# A helical minibinder against a DUF2508 protein

The surface covered by this binder was a largely helical face of a DUF2508 domain-containing protein from Clostridiaceae, where aromatic and aliphatic side chains lay among polar and charged ones. The 91-residue minibinder met it mainly through its first and third helices. Nothing was measured in the laboratory: all structures and effects on binding were computed.

Target sequence: MDRRLILDVVFEKIQYTNEQKEIMYAIEDAKEEWDSANSMFQLVKDPQLIDYAIHKENAAKSKYLFYLAKAKELGICMNLGYTIEKG

Starting binder sequence: NPLKKFLIDMAKEEIKQIIKAIRRVSKGKGEKIKKSDKEQIKELKKEYSEVEKEAESEEDSFDTVLKFHKKADKVINPLKQILIKVLKENQ

A model of the two together, with the target as the first chain:
Amino acid sequence: MDRRLILDVVFEKIQYTNEQKEIMYAIEDAKEEWDSANSMFQLVKDPQLIDYAIHKENAAKSKYLFYLAKAKELGICMNLGYTIEKG
Amino acid sequence: NPLKKFLIDMAKEEIKQIIKAIRRVSKGKGEKIKKSDKEQIKELKKEYSEVEKEAESEEDSFDTVLKFHKKADKVINPLKQILIKVLKENQ
């Protein structure tokens, strides 16, 4: 799933500053990096590549948390920022 | 609730894959998993089940997401250390 394309649709409907957009993109990038690293556990047979996947996963998790905290500081509503429409 | 669901799904899969990797690495080297490690894995799985259950009963908010992540890490990080230890044996 291309998480950045979903954000592009949101940004057409809701105004965010450029700084806010960069933070939101970074959060989605971190989610993708996390998912990718986790998928390596399913495919990898080499113990050294498993160690590499662990480090990649930890980095993605740290990036996610860092930018999530930045979003909170800037007042970006993460629980409503992507799903504001009511059907 | 997109934030809570993403984190819970990822933590569950992360724990599953780490434990699976510990078992594969140990079997591939012809070694049994140490008794102390087996006991720790069992306790960590139990702790995670409690963390997940708590998170599922809470509101989907920014603070709940951070709380879940921090508690899940207390399970996940020791599991990663066991995997790293097993990987280093018979290098």

Each mutant was compared with its parent, the best design up to that point. All mutations were in the binder.

## The two contact helices

The first mutant was M10→E/F62→I. In helix 1, M10 had rested on target W34 and N38; in helix 3, F62 had lain against target L68, K72 and M78. Predicted affinity fell. The mutant could not be placed reliably on the target, so its contacts were unknown. Either a charge beside the tryptophan or the loss of an aromatic ring could have been responsible.

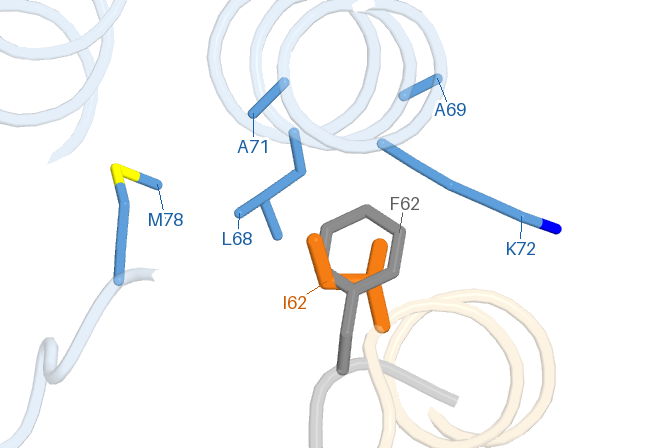
F62→I near target L68, A69, A71, K72 and M78, with the old side chain gray, the new one orange and target residues blue. Only one of the repeated predictions is pictured each time, with dashes for its possible hydrogen bonds; a bond that most other predictions lack is treated as absent in the text.

E14→V replaced a helix 1 glutamate that formed a salt bridge with target K61 but also pressed against the like-charged E57. The modelled interaction got stronger, and this mutant became the parent. Valine kept the contact with E57, and binder I18 reached target F41, while binder A21, V25 and L87 each lost a contact. Relief of repulsion probably outweighed the lost salt bridge.

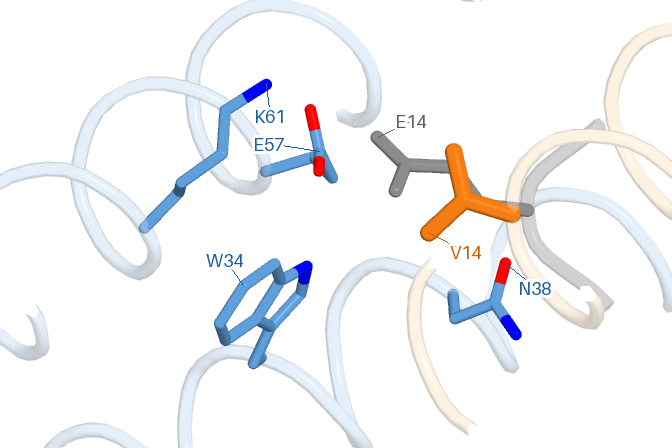
E14→V with target W34, N38, E57 and K61.

K80→Y altered a helix 3 lysine that touched target I54, paired with E57, hydrogen-bonded to N58 and sat near the positive K61. Predicted affinity was essentially unchanged, and the parent was kept. Tyrosine lay against target F41 and I54 and hydrogen-bonded to E57, while binder I18 left F41. The exchanged contacts apparently balanced.

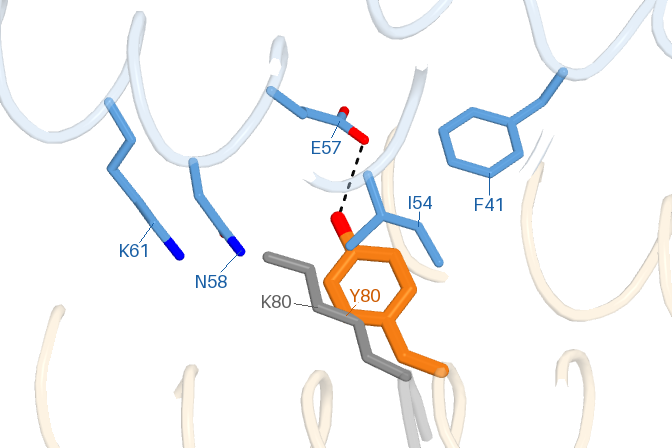
K80→Y with target F41, I54, E57, N58 and K61.

## The middle of helix 1 and its surroundings

In Q17→N/L87→V, both side chains were shortened. Q17 had touched target N38, F41 and Q42, hydrogen-bonding to the last, and L87, late in helix 3, had covered target P47 and I50. The pair came out ahead in the prediction and was carried forward. N17 kept the same neighbors but now hydrogen-bonded to both the side chain and backbone of N38; V87 retained the leucine's partners. The shorter amide may have been better placed, although neither mutation was tested alone.

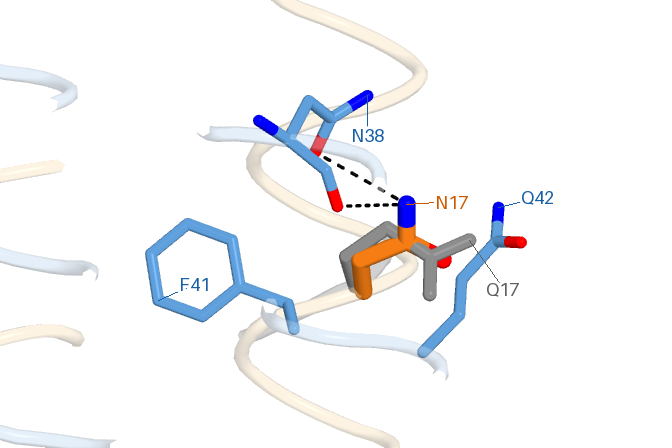
Q17→N with target N38, F41 and Q42.

N17→L/L83→F changed that asparagine together with a helix 3 leucine lying on target I50 and I54. A large predicted loss followed. L17 still touched target N38 and Q42 but could not form the amide's hydrogen bonds, and binder V14 and R24 also lost contacts. F83 added target F41 to its partners. The missing bonds were a plausible cause, though the bulkier ring could also have contributed.

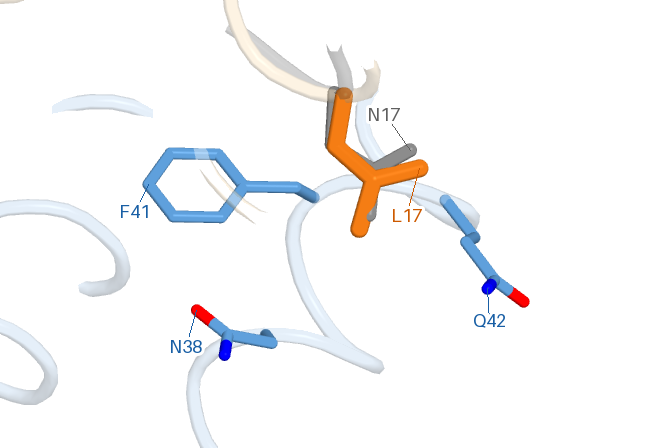
N17→L with target N38, F41 and Q42.

V14→A trimmed the valine that sat against target N38 and E57. The modelled interaction weakened. Alanine only grazed E57, suggesting that this position needed enough bulk to fill the space as well as freedom from negative charge.

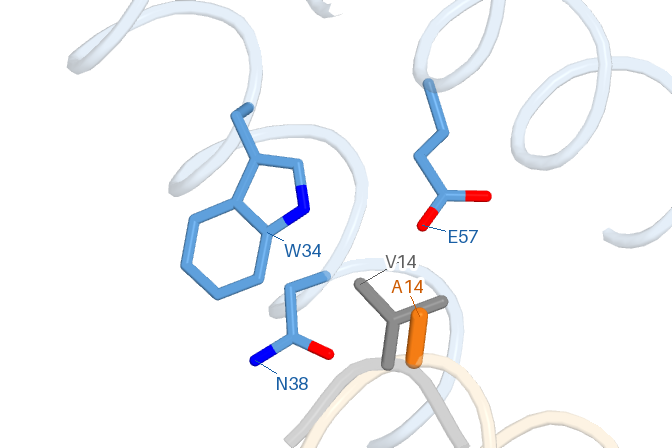
V14→A with target W34, N38 and E57.

P2→I/N17→P replaced a proline at the start of helix 1, which touched target G81 and I84, and the asparagine bonded to target N38. Predicted affinity fell sharply. I2 merely brushed target M78, P17 retained only F41, and binder L7 and M10 lost contacts with target W34 and D35, respectively. Proline lacks a backbone NH and disrupts the middle of a helix, so it was the likelier culprit.

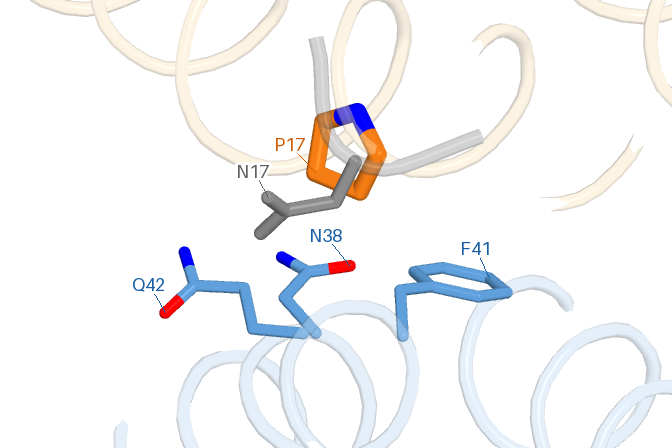
N17→P with target N38, F41 and Q42.

## The target's loop and the region around W34 and K61

R24→Y changed an arginine late in helix 1 that hydrogen-bonded to the backbone of target F41. The prediction showed neither a clear gain nor a loss, so the parent stayed. Tyrosine leaned on target K45 instead, implying that the backbone bond was replaceable.

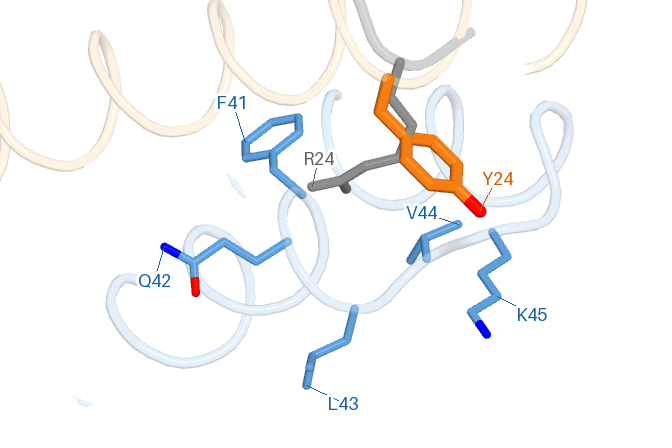
R24→Y with target F41, Q42, L43, V44 and K45.

D73→R reversed the charge of a helix 3 residue that formed a salt bridge with target K61. This mutant came out behind in the prediction. Arginine found no lasting partner, and binder V14 lost target E57. The likely cost was trading attraction to the lysine for a charge that would repel it.

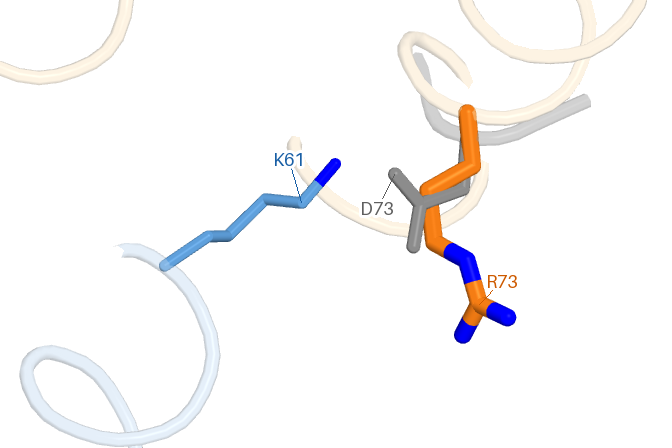
D73→R with target K61.

M10→Y put a ring in place of the methionine lying across target W34, D35 and N38. The result was a predicted loss. Tyrosine touched W34 and D35 and hydrogen-bonded to their backbones, but binder V14 lost target E57, and binder N17 lost its bond to the N38 backbone. The rigid ring probably displaced neighbors that flexible methionine had accommodated.

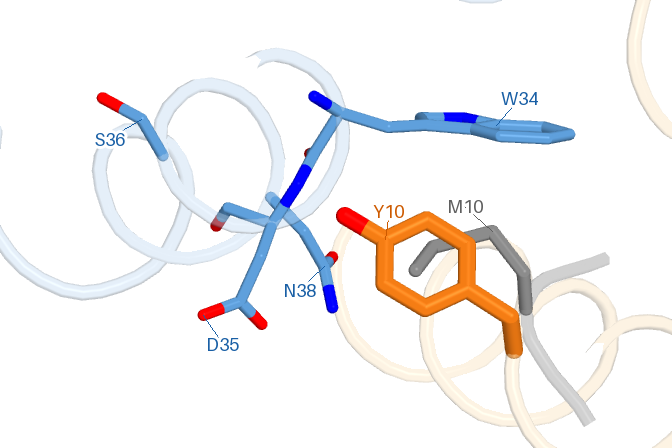
M10→Y with target W34, D35, S36 and N38.

R24→L again removed the arginine's bond to the backbone of target F41. Predicted affinity held about level, and the mutation was not kept. Leucine settled against V44 in the target's loop, where a nonpolar contact seemed to serve equally well.

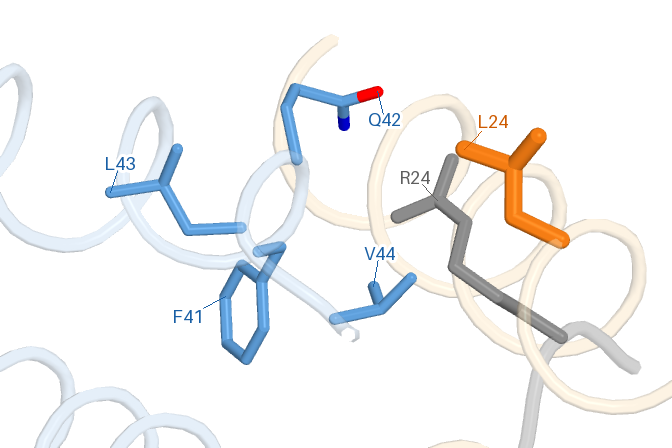
R24→L with target F41, Q42, L43 and V44.

R24→Q/K80→R combined a change to that arginine with one to the lysine beside target I54, E57, N58 and K61. The modelled interaction got weaker. Q24 scarcely reached target Q42, while R80 reproduced the lysine's contacts. Binder N17, however, lost target F41, Q42 and the N38 backbone bond. That disturbance may explain the result, but could not be assigned to either mutation.

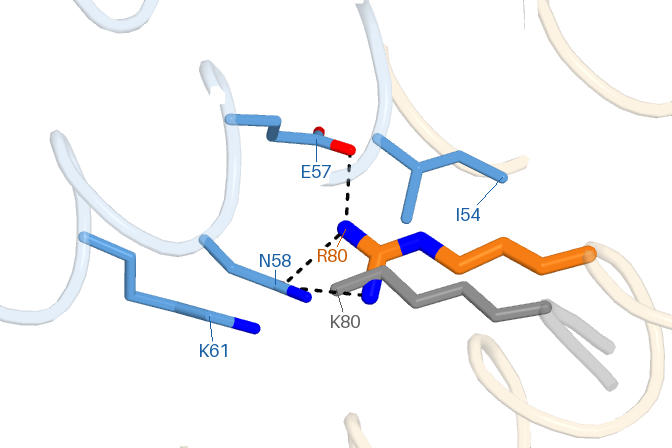
K80→R with target I54, E57, N58 and K61.

In R24→H/F62→W, the arginine bonded to target F41 was changed along with the phenylalanine resting on target L68, A69 and K72. Predicted affinity dropped. H24 made no persistent contact, W62 touched target L68, K72 and M78, and binder V14 lost target E57. The larger ring may have shifted the binder, or the loss at position 24 may have gone uncompensated.

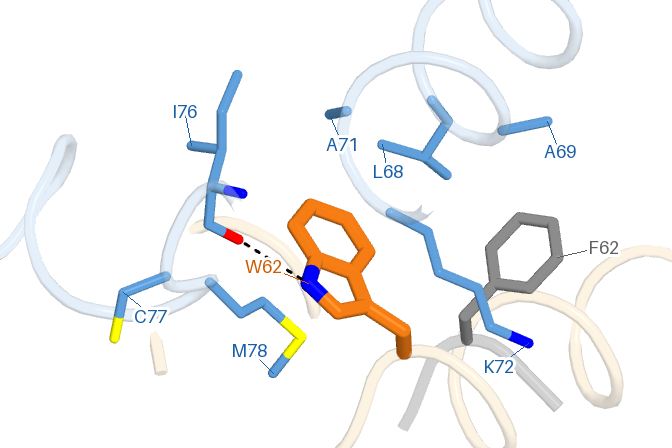
F62→W with target L68, A69, A71, K72, I76, C77 and M78.

## Around N38 and the end of helix 3

E13→S shortened a helix 1 glutamate that only grazed target N38. It gave a predicted gain and became the new parent. Serine hydrogen-bonded to N38, so a small hydroxyl group apparently suited this close neighbor better than a long, charged side chain.

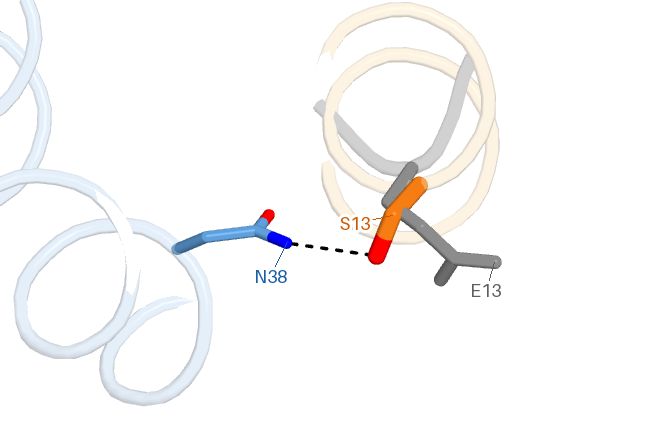
E13→S with target N38.

M10→F/Q91→Y changed the methionine on target W34 and D35 and the terminal glutamine, which brushed target P47 and Q48. The mutant came out far behind in the prediction. F10 touched target W34, D35 and N38, Y91 had no stable partner, and binder P2 lost target G81. These contacts did not explain so large a loss, although a poorly fitting ring at position 10 would agree with the earlier tyrosine result.

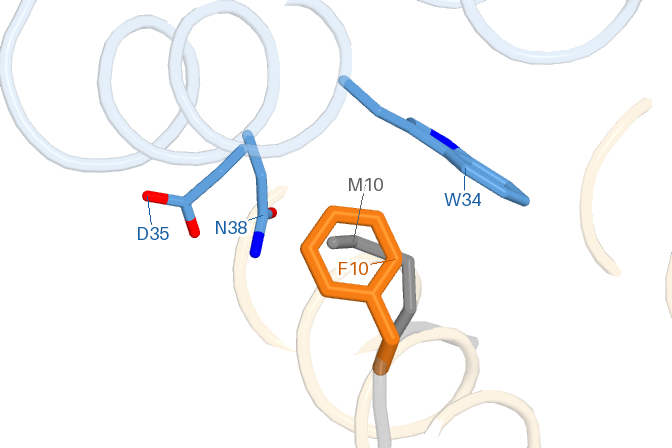
M10→F with target W34, D35 and N38.

R24→E/V25→Y altered adjacent helix 1 residues: the arginine touched target Q42 and bonded to the F41 backbone, while the valine hardly reached target I50. The modelled interaction stayed much the same, and the parent was retained. E24 grazed target V44, Y25 lay against it, and binder L83 lost target I54. This edge seemed to tolerate even a charge reversal, at least with tyrosine alongside.

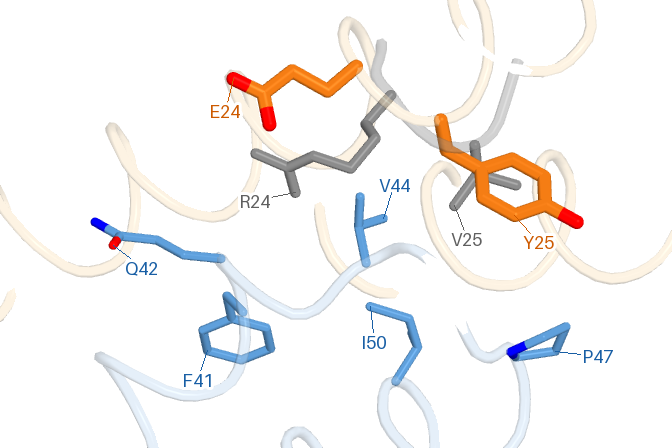
R24→E/V25→Y with target F41, Q42, V44, P47 and I50.

I84→L rearranged the branching of a helix 3 side chain touching target I54. Predicted affinity showed no clear change, so the mutation was not adopted. Leucine added target D51, and binder R24 gained a bond to the target Q42 backbone, but binder N17 lost target F41 and binder L83 lost I54. The gains and losses probably cancelled.

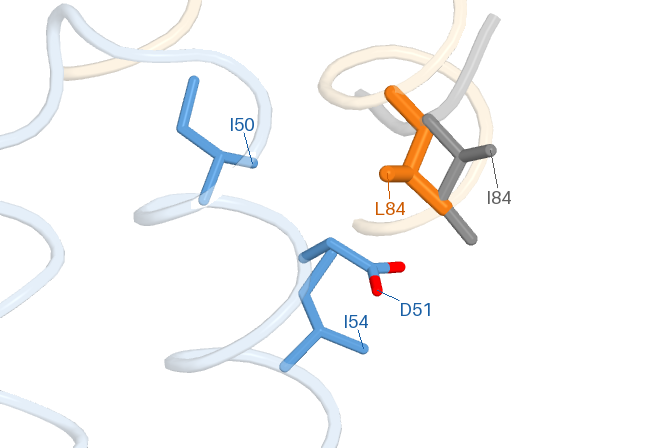
I84→L with target I50, D51 and I54.

## What the target asked of a binder

The best design carried E13→S/E14→V/Q17→N/L87→V. It came out far ahead of the start in the prediction, with a confidently modelled interface.

Final binder sequence: NPLKKFLIDMAKSVIKNIIKAIRRVSKGKGEKIKKSDKEQIKELKKEYSEVEKEAESEEDSFDTVLKFHKKADKVINPLKQILIKVVKENQ

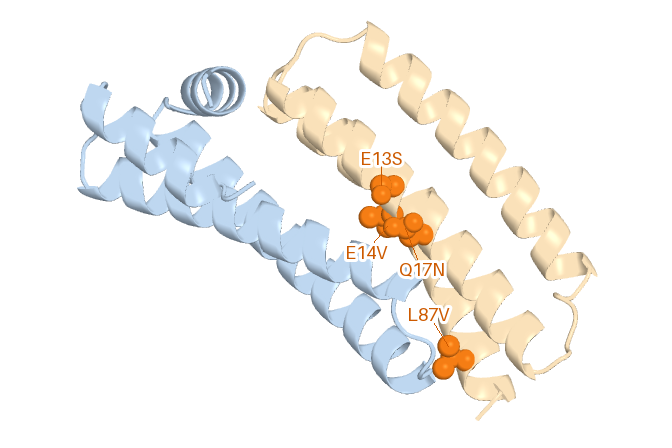
The final complex, with the target pale blue, the binder pale orange and side chains that differ from the start as orange spheres.

Around target N38, the predictions favored compact side chains on helix 1: serine at 13 and asparagine at 17 for hydrogen bonding, and valine at 14 rather than glutamate or the smaller alanine. Flexible methionine was preferred at 10, covering target W34 alongside binder F6, L7 and H69.

On helix 3, the predictions favored keeping aspartate at 73 opposite target K61. The best model also placed binder F62 on target L68, paired binder D63 with target K72, and laid nonpolar residues 83, 84 and 87 over the patch formed by target F41, P47, I50 and I54. Position 80 accepted lysine or tyrosine beside target E57, and position 24 accepted arginine, tyrosine or leucine.

The predictions argued against a positive charge at 73 and an aromatic ring at 10. Leucine or proline at 17 and replacements for F62 also looked unfavorable, though these were tested only alongside other mutations.